Target, a winged helix-turn-helix DNA-binding domain-containing protein from Cyanobacteriota (possibly one domain of a longer chain): MHPQPTNDTAPQGDAEERDQRSWKRAERAVCSLPYRRTFYGLVSDQAISSAGFCQRTDLDRLFRGRVAAPDSVENDWIWLIRLGVLRREVDGQGLTERVRLTPMGRQLLATWPAEIPTATPLQRLQHWVSRYRPRR
Starting binder, a nanobody and the first template: QVQLQESGGGLVQAGGSLRLSCAASGSTLSMNPTTWYRQAPGKQREWVATMIPRIGSKYASSVEGRFTLSRDNAKNTVYLQMNSLKPEDTAVYYCNLGDLVRQYWGQGTQVTVSS

Modelled complex:
Amino acid sequence: MHPQPTNDTAPQGDAEERDQRSWKRAERAVCSLPYRRTFYGLVSDQAISSAGFCQRTDLDRLFRGRVAAPDSVENDWIWLIRLGVLRREVDGQGLTERVRLTPMGRQLLATWPAEIPTATPLQRLQHWVSRYRPRR
Amino acid sequence: QVQLQESGGGLVQAGGSLRLSCAASGSTLSMNPTTWYRQAPGKQREWVATMIPRIGSKYASSVEGRFTLSRDNAKNTVYLQMNSLKPEDTAVYYCNLGDLVRQYWGQGTQVTVSS
């Protein structure tokens, strides 16, 4: 029962496999969505709402999409929350509409030395299927 | 402040092995991704391998199966074991410690593989 301290890797268990699958989904999403690295830097430092984001005068620095519609942005962020990249900020009255970057999101962004890589066509398809798959 | 020191480079014949080390000071490697890059003369810096704590390691197709990442947390060091070396592996190898805001680089270690 007592693992020996040698290298950082022990045989993978179910929890590590789930972490790896969650990581892959988050990676595909971050690479497929129109938010730039600077956006993730911003939400690492401060909490913002999707409505506030869309009203920013520096939006081109944070977002590479053509239109930042609040409902579309909110849907993107809800998906990123489900993937563990973002979380809602909590204040004295409970959960707010504002989001922050999670530790997992920070680690993911840290794997790239510069801008977020452009998703491959396969990654974009896998992201779309994972996100929008019909459910009945 | 974070500093990285690569070591373990040298001259080796094709088919041989080397183990590169990336030792960190001023920060622990246990939380941040550690990446090896390499740059041959006249070429752009190329990604080699990344260790992502608790998630796993990824390798470029050109080195997969021959190179292996490992880590010693007590020594705050990441290792790149390079086996079955080819002349095409000749390059300066750089260690990178990833962070959301800032990237940390070592000064590099030369690997030369003679035919």

Every structure and every binding outcome here comes from computation; nothing has been measured. Residues are numbered sequentially along each chain as shown.

The target's site is mostly helical. One part offers D19, Q20, W23 and E27, a mix of acidic, polar and aromatic side chains. Another offers R37, Y40, G41 and S44, and a third runs from R106 through Q107, L109 and A110 to T111. Strand residue L101 and loop residue P113 complete it.

In the starting model, the binder's CDR1 places P33 against Q107, A110 and T111. In CDR2, I52 lies against W23, Q107 and T111, I55 meets D19 and W23, and K58 forms a salt bridge with E27. The backbones of P53 and I55 hydrogen-bond to Q107 and Q20. In CDR3, the backbones of D99 and L100 hydrogen-bond to R37, L100 also nestles against G41, R106 and L109, and Q103 reaches W112 and P113.

Each candidate below changes the current template, and only a candidate predicted to bind better replaces it.

## P33A + L100I + Q103D

Is P33A + L100I + Q103D tolerated without loss of affinity? In the template, P33 rests on the target's Q107, A110 and T111, while L100 sits among G41, R106 and L109. The side chain of Q103 hydrogen-bonds to the backbone of W112 and touches P113.

No, a large loss of affinity is predicted, and the template stays as it was. The model no longer places these residues reliably on the target. D103 brings a negative charge where a neutral side chain had been, which may hurt, but the three substitutions cannot be separated.

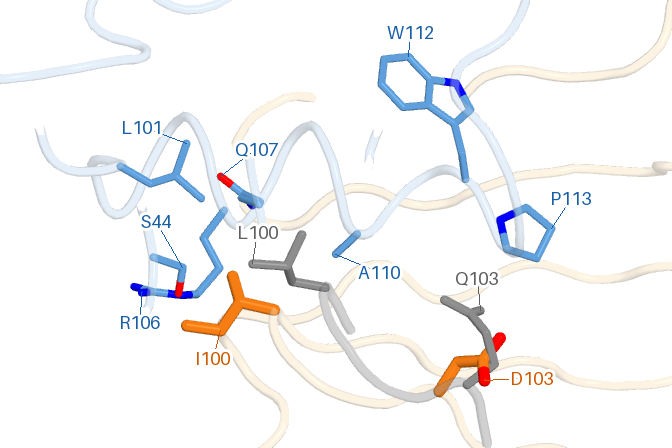
L100I and Q103D laid onto the earlier design's pose, with the old side chains gray, the new ones orange and target residues including R106, W112 and P113 blue. Here and below, any dashes link polar atoms that lie close in one sampled model; the text counts only contacts that most of the models share.

## P33A + G98P

Does P33A + G98P cost us anything in binding to the target? P33 makes the CDR1 contacts with Q107, A110 and T111. G98, in CDR3, only grazes A110.

Yes, much of the binding is predicted to be lost, so the template is kept. No dependable placement emerges for either new residue. Proline is far more rigid than glycine, so G98P may disturb the CDR3 loop; the smaller A33 may also contribute.

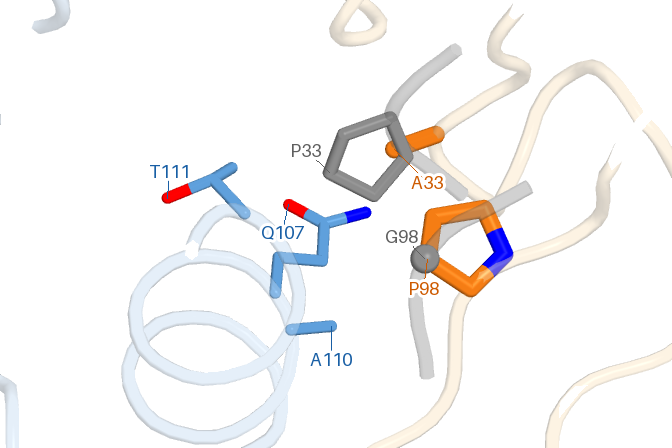
P33A and G98P near the target's Q107, A110 and T111.

## I52Q + P53V + Q103W

Would the I52Q + P53V + Q103W variant be a stronger or a weaker candidate for binding the target? I52 covers W23, Q107 and T111, P53 hydrogen-bonds to Q107 through its backbone, and Q103 contacts W112 and P113.

Much weaker, by prediction, and the template does not change. The binder shifts on the target. The side chain of Q52 now hydrogen-bonds to the backbone of P103, V53 has no lasting contact, and W103 lies against R37. P33 trades Q107, A110 and T111 for R106, Y37 hydrogen-bonds to the backbone of A110, and W47 reaches T111. One plausible reason is that polar Q52 gives up the greasy contact with W23, though the other two substitutions may matter as much.

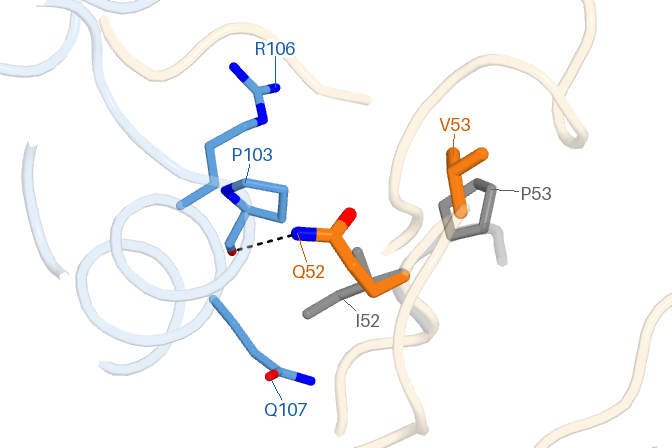
I52Q and P53V near the target's P103, R106 and Q107, with the old binder laid onto the new pose.

## T28V

Is T28V tolerated without loss of affinity? T28 is in CDR1 and has no steady contact with the target.

Yes, and affinity is even predicted to improve, so V28 is carried into the template. V28 does not touch the target either, but the pose moves. The backbone of M31 now hydrogen-bonds to Q107, I55 adds Q20, and D99 meets R106. In exchange, P33 leaves A110, and the backbone hydrogen bonds from P53 to Q107 and from D99 to R37 disappear. The gain must be indirect, and the contacts do not show how V28 brings it about.

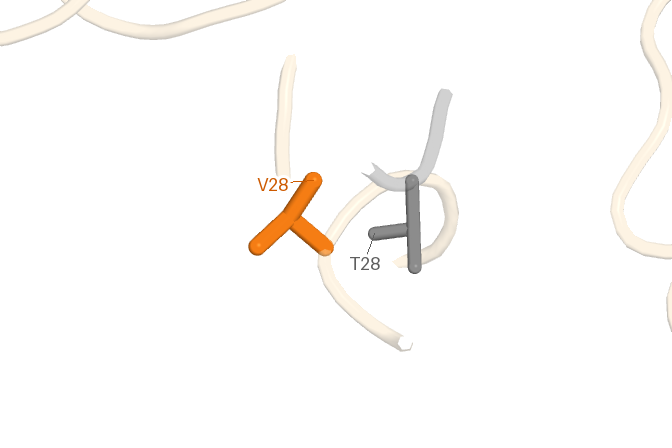
T28V in CDR1, with no target residue close enough to be drawn.

## K58S + L100F

Does K58S + L100F cost us anything in binding to the target? K58 pairs with the acidic E27. L100 now touches R37, Y40, R106 and L109, and its backbone hydrogen-bonds to that of R106.

Yes, a large loss of binding is predicted, and the template stands. F100 keeps all of those contacts and adds G41 and L101, whereas S58 touches nothing steadily. Losing the charge pair with E27 is a likely cause, but a poor fit of the bulkier F100 cannot be excluded.

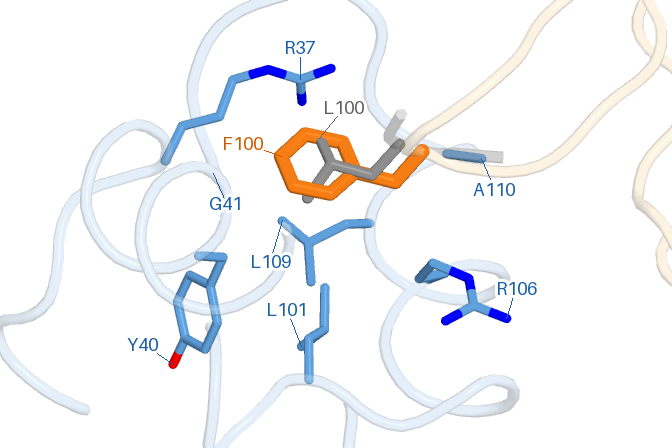
L100F among target residues including R37, Y40, R106 and L109.

## R54K + D99N + L100I

Would the R54K + D99N + L100I variant be a stronger or a weaker candidate for binding the target? In the template, R54 forms a salt bridge with D19, D99 forms one with R106, and L100 sits among R37, Y40, R106 and L109.

Much weaker, the models suggest; the template is retained. The predicted interface loses its definition at all three positions. K54 keeps its positive charge, but N99 has no charge to pair with R106, which may be part of the problem. The shares of the three substitutions remain unknown.

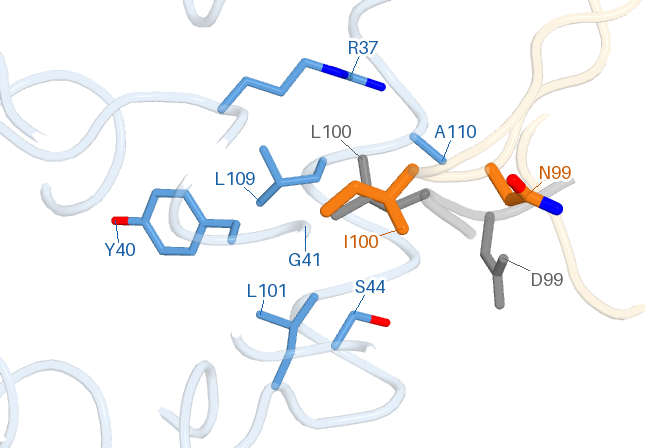
L100I and D99N near target residues including R37, Y40, L101 and L109.

## T50S + D99Q

Is T50S + D99Q tolerated without loss of affinity? T50, in CDR2, lightly touches T111. D99 holds R106 by contact and by opposite charge.

No, affinity is predicted to fall heavily, and the template remains in place. Neither S50 nor Q99 can be located with confidence. T50S is a small trim at a light contact, while Q99 cannot form the salt bridge, so the charge loss looks the likelier cause, without proof from this pair.

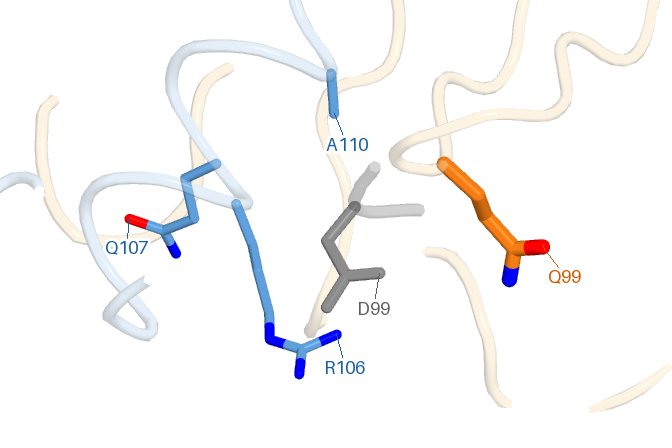
D99Q near the target's R106, Q107 and A110.

## D99E + Q103R

Does D99E + Q103R cost us anything in binding to the target? D99 is paired with R106, and Q103 now only skims R37 and A110.

Yes, the predicted loss of binding is again large, and the template goes on unaltered. The modelled arrangement is too uncertain to give new contacts. E99 keeps the negative charge but is longer, and R103 puts a positive charge near the target's own R37. Either could be harmful; this candidate cannot say which.

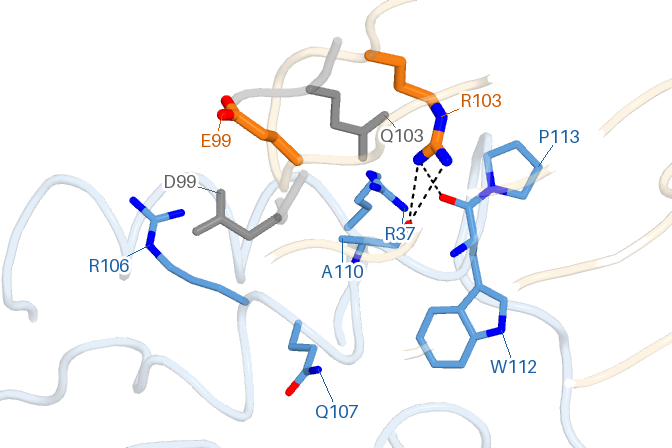
Q103R and D99E near target residues including R37, R106 and Q107.

## I52T + D99E + V101L

Would the I52T + D99E + V101L variant be a stronger or a weaker candidate for binding the target? I52 lies on W23 and T111, D99 pairs with R106, and V101 also rests against R106.

Far weaker, according to the prediction, so nothing is carried forward. All three contacts become unreliable in the model. T52 is smaller and more polar than isoleucine, which may suit W23 less well, but E99 and L101 change the same interface at the same time.

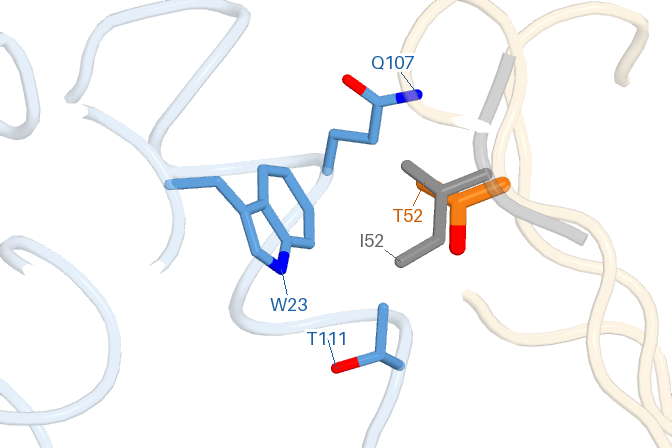
I52T near the target's W23, Q107 and T111.

## L100I

Is L100I tolerated without loss of affinity? Here the substitution stands alone. L100 touches R37, Y40, R106 and L109 and shares a backbone hydrogen bond with R106.

No, some affinity is predicted to be lost, and L100 stays in the template. I100 keeps R106, L109 and the backbone hydrogen bond, but swaps R37 and Y40 for L101 and A110. Leucine and isoleucine are equally greasy, so the difference probably lies in side-chain shape.

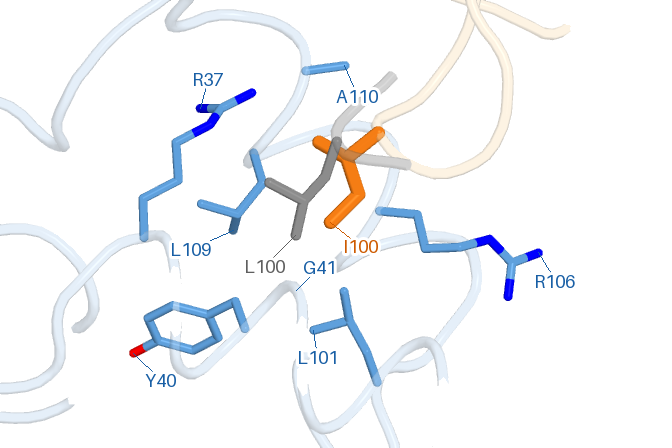
L100I among target residues including R37, Y40, L101 and A110.

## M31S + M51F + Y59F

Does M31S + M51F + Y59F cost us anything in binding to the target? The backbone of M31 hydrogen-bonds to Q107. M51 and Y59, both in CDR2, have no steady contact.

No, it is predicted to gain binding, and all three substitutions join the template. S31 keeps the backbone hydrogen bond, while F51 and F59 still do not touch the target. The listed contacts are unchanged, so they do not explain the gain or show which substitution brings it.

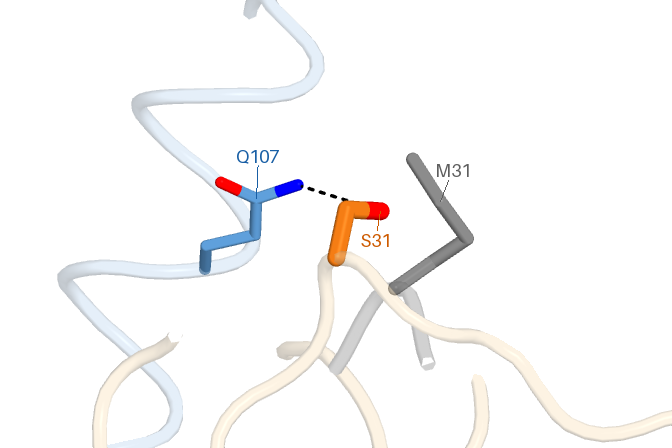
M31S near the target's Q107.

## L29S + G56S

Would the L29S + G56S variant be a stronger or a weaker candidate for binding the target? L29 in CDR1 and G56 in CDR2 both lack steady target contacts.

Stronger, by prediction, and both serines enter the template. S29 comes just within reach of Q107, S56 stays clear of the target, and S31 loses its backbone hydrogen bond to Q107. A net gain despite that loss is not explained by the contacts.

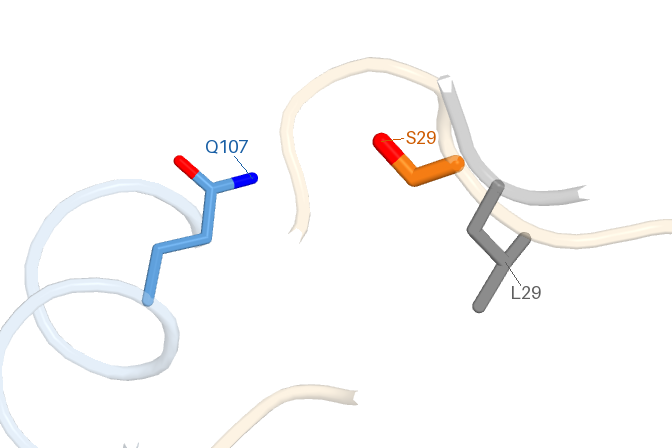
L29S near the target's Q107.

## S31G + I52L + L100A

Is S31G + I52L + L100A tolerated without loss of affinity? S31 now merely brushes Q107. I52 covers W23 and T111, and L100 fits against Y40, R106 and L109.

No, a severe loss of affinity is predicted, and the template is left alone. The model cannot settle on contacts for the new residues. A100 is much smaller and probably fills the space beside Y40 and L109 poorly, though G31 and L52 may add to the damage.

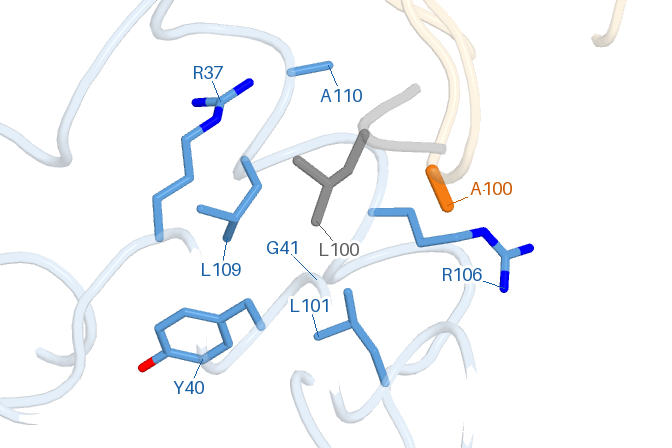
L100A laid onto the earlier design's pose, near target residues including Y40, R106 and L109.

## L100I in the updated template

Does L100I cost us anything in binding to the target, now that the surrounding CDR1 and CDR2 residues differ? L100 still touches Y40, R106 and L109, with its backbone hydrogen-bonded to R106.

Yes, binding is predicted to weaken, and the template keeps leucine. I100 retains R106, L109 and the backbone hydrogen bond, loses Y40, and gains L101 and A110. As before, side-chain shape is the likely reason, since greasiness hardly changes.

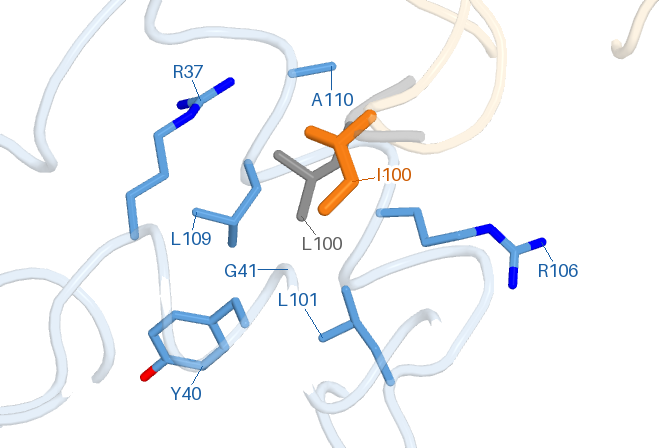
L100I in the updated template, near target residues including Y40, L101, L109 and A110.

## R54E + D99T

Would the R54E + D99T variant be a stronger or a weaker candidate for binding the target? R54 pairs with D19. D99 pairs with R106 and also touches Q107.

Much weaker, it is predicted, and the template persists. No trustworthy contacts remain at either position. E54 would set a negative charge near negative D19, and T99 cannot replace the charge facing R106; both probably hurt, in unknown proportion.

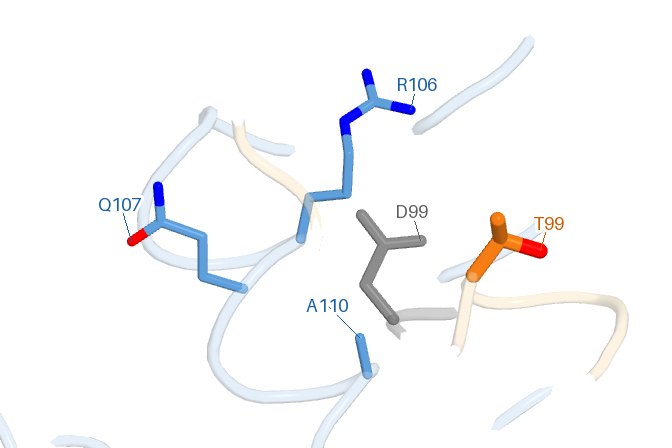
D99T near the target's R106, Q107 and A110.

## P33K + G98M + D99F

Is P33K + G98M + D99F tolerated without loss of affinity? P33 rests on Q107 and T111, G98 skims A110, and D99 pairs with R106.

No, the predicted drop in affinity is large, and the template is unchanged. The new side chains have no reliable position on the target. F99 has no charge to offer R106, a likely contributor, but K33 and M98 also add bulk close to the surface.

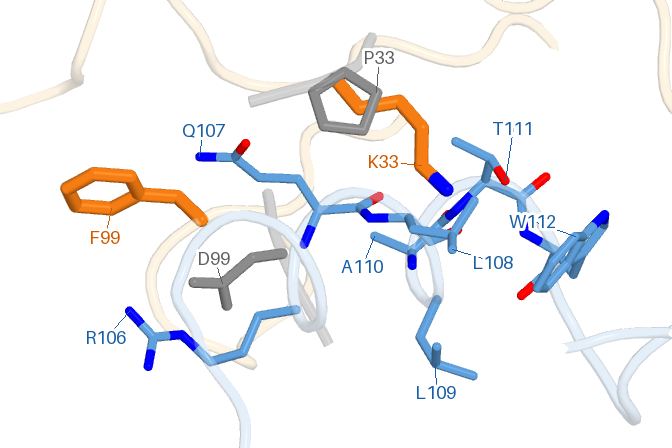
D99F and P33K laid onto the earlier design's pose, near target residues including R106, Q107 and T111.

## What the target wants

The best design overall carries T28V, L29S, M31S, M51F, G56S and Y59F, and is predicted to bind far better than the start: QVQLQESGGGLVQAGGSLRLSCAASGSVSSSNPTTWYRQAPGKQREWVATFIPRISSKFASSVEGRFTLSRDNAKNTVYLQMNSLKPEDTAVYYCNLGDLVRQYWGQGTQVTVSS

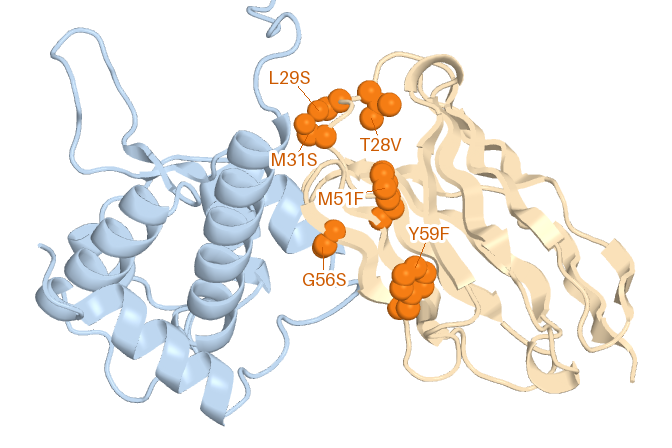
The whole final complex, with the target pale blue, the binder pale orange and the side chains that differ from the start shown as orange spheres.

The predictions favor matching charges at three places: K58 with E27, R54 with D19, and D99 with R106. At 99, asparagine, glutamine, glutamate, threonine and phenylalanine all appear in much weaker candidates, so aspartate looks hard to replace, though none was tried alone.

Between the charges, the site favors greasy side chains of the right shape. Leucine at 100 has the clearest support, because isoleucine alone is predicted to be worse in two templates. Phenylalanine and alanine there also fare badly, but in combinations. I52 against W23 and T111, and P33 against Q107 and T111, are best kept on present evidence; their replacements failed only alongside other changes. I55, touching D19, Q20 and W23, was never varied.

What to avoid, then, is removing or reversing those charges, reshaping L100, or putting proline or methionine at G98, the last with the same doubt about combinations. The predicted gains came instead from positions with little or no side-chain contact, in CDR1 and CDR2. Those are the gentler places to explore, even though the contacts do not reveal why they help.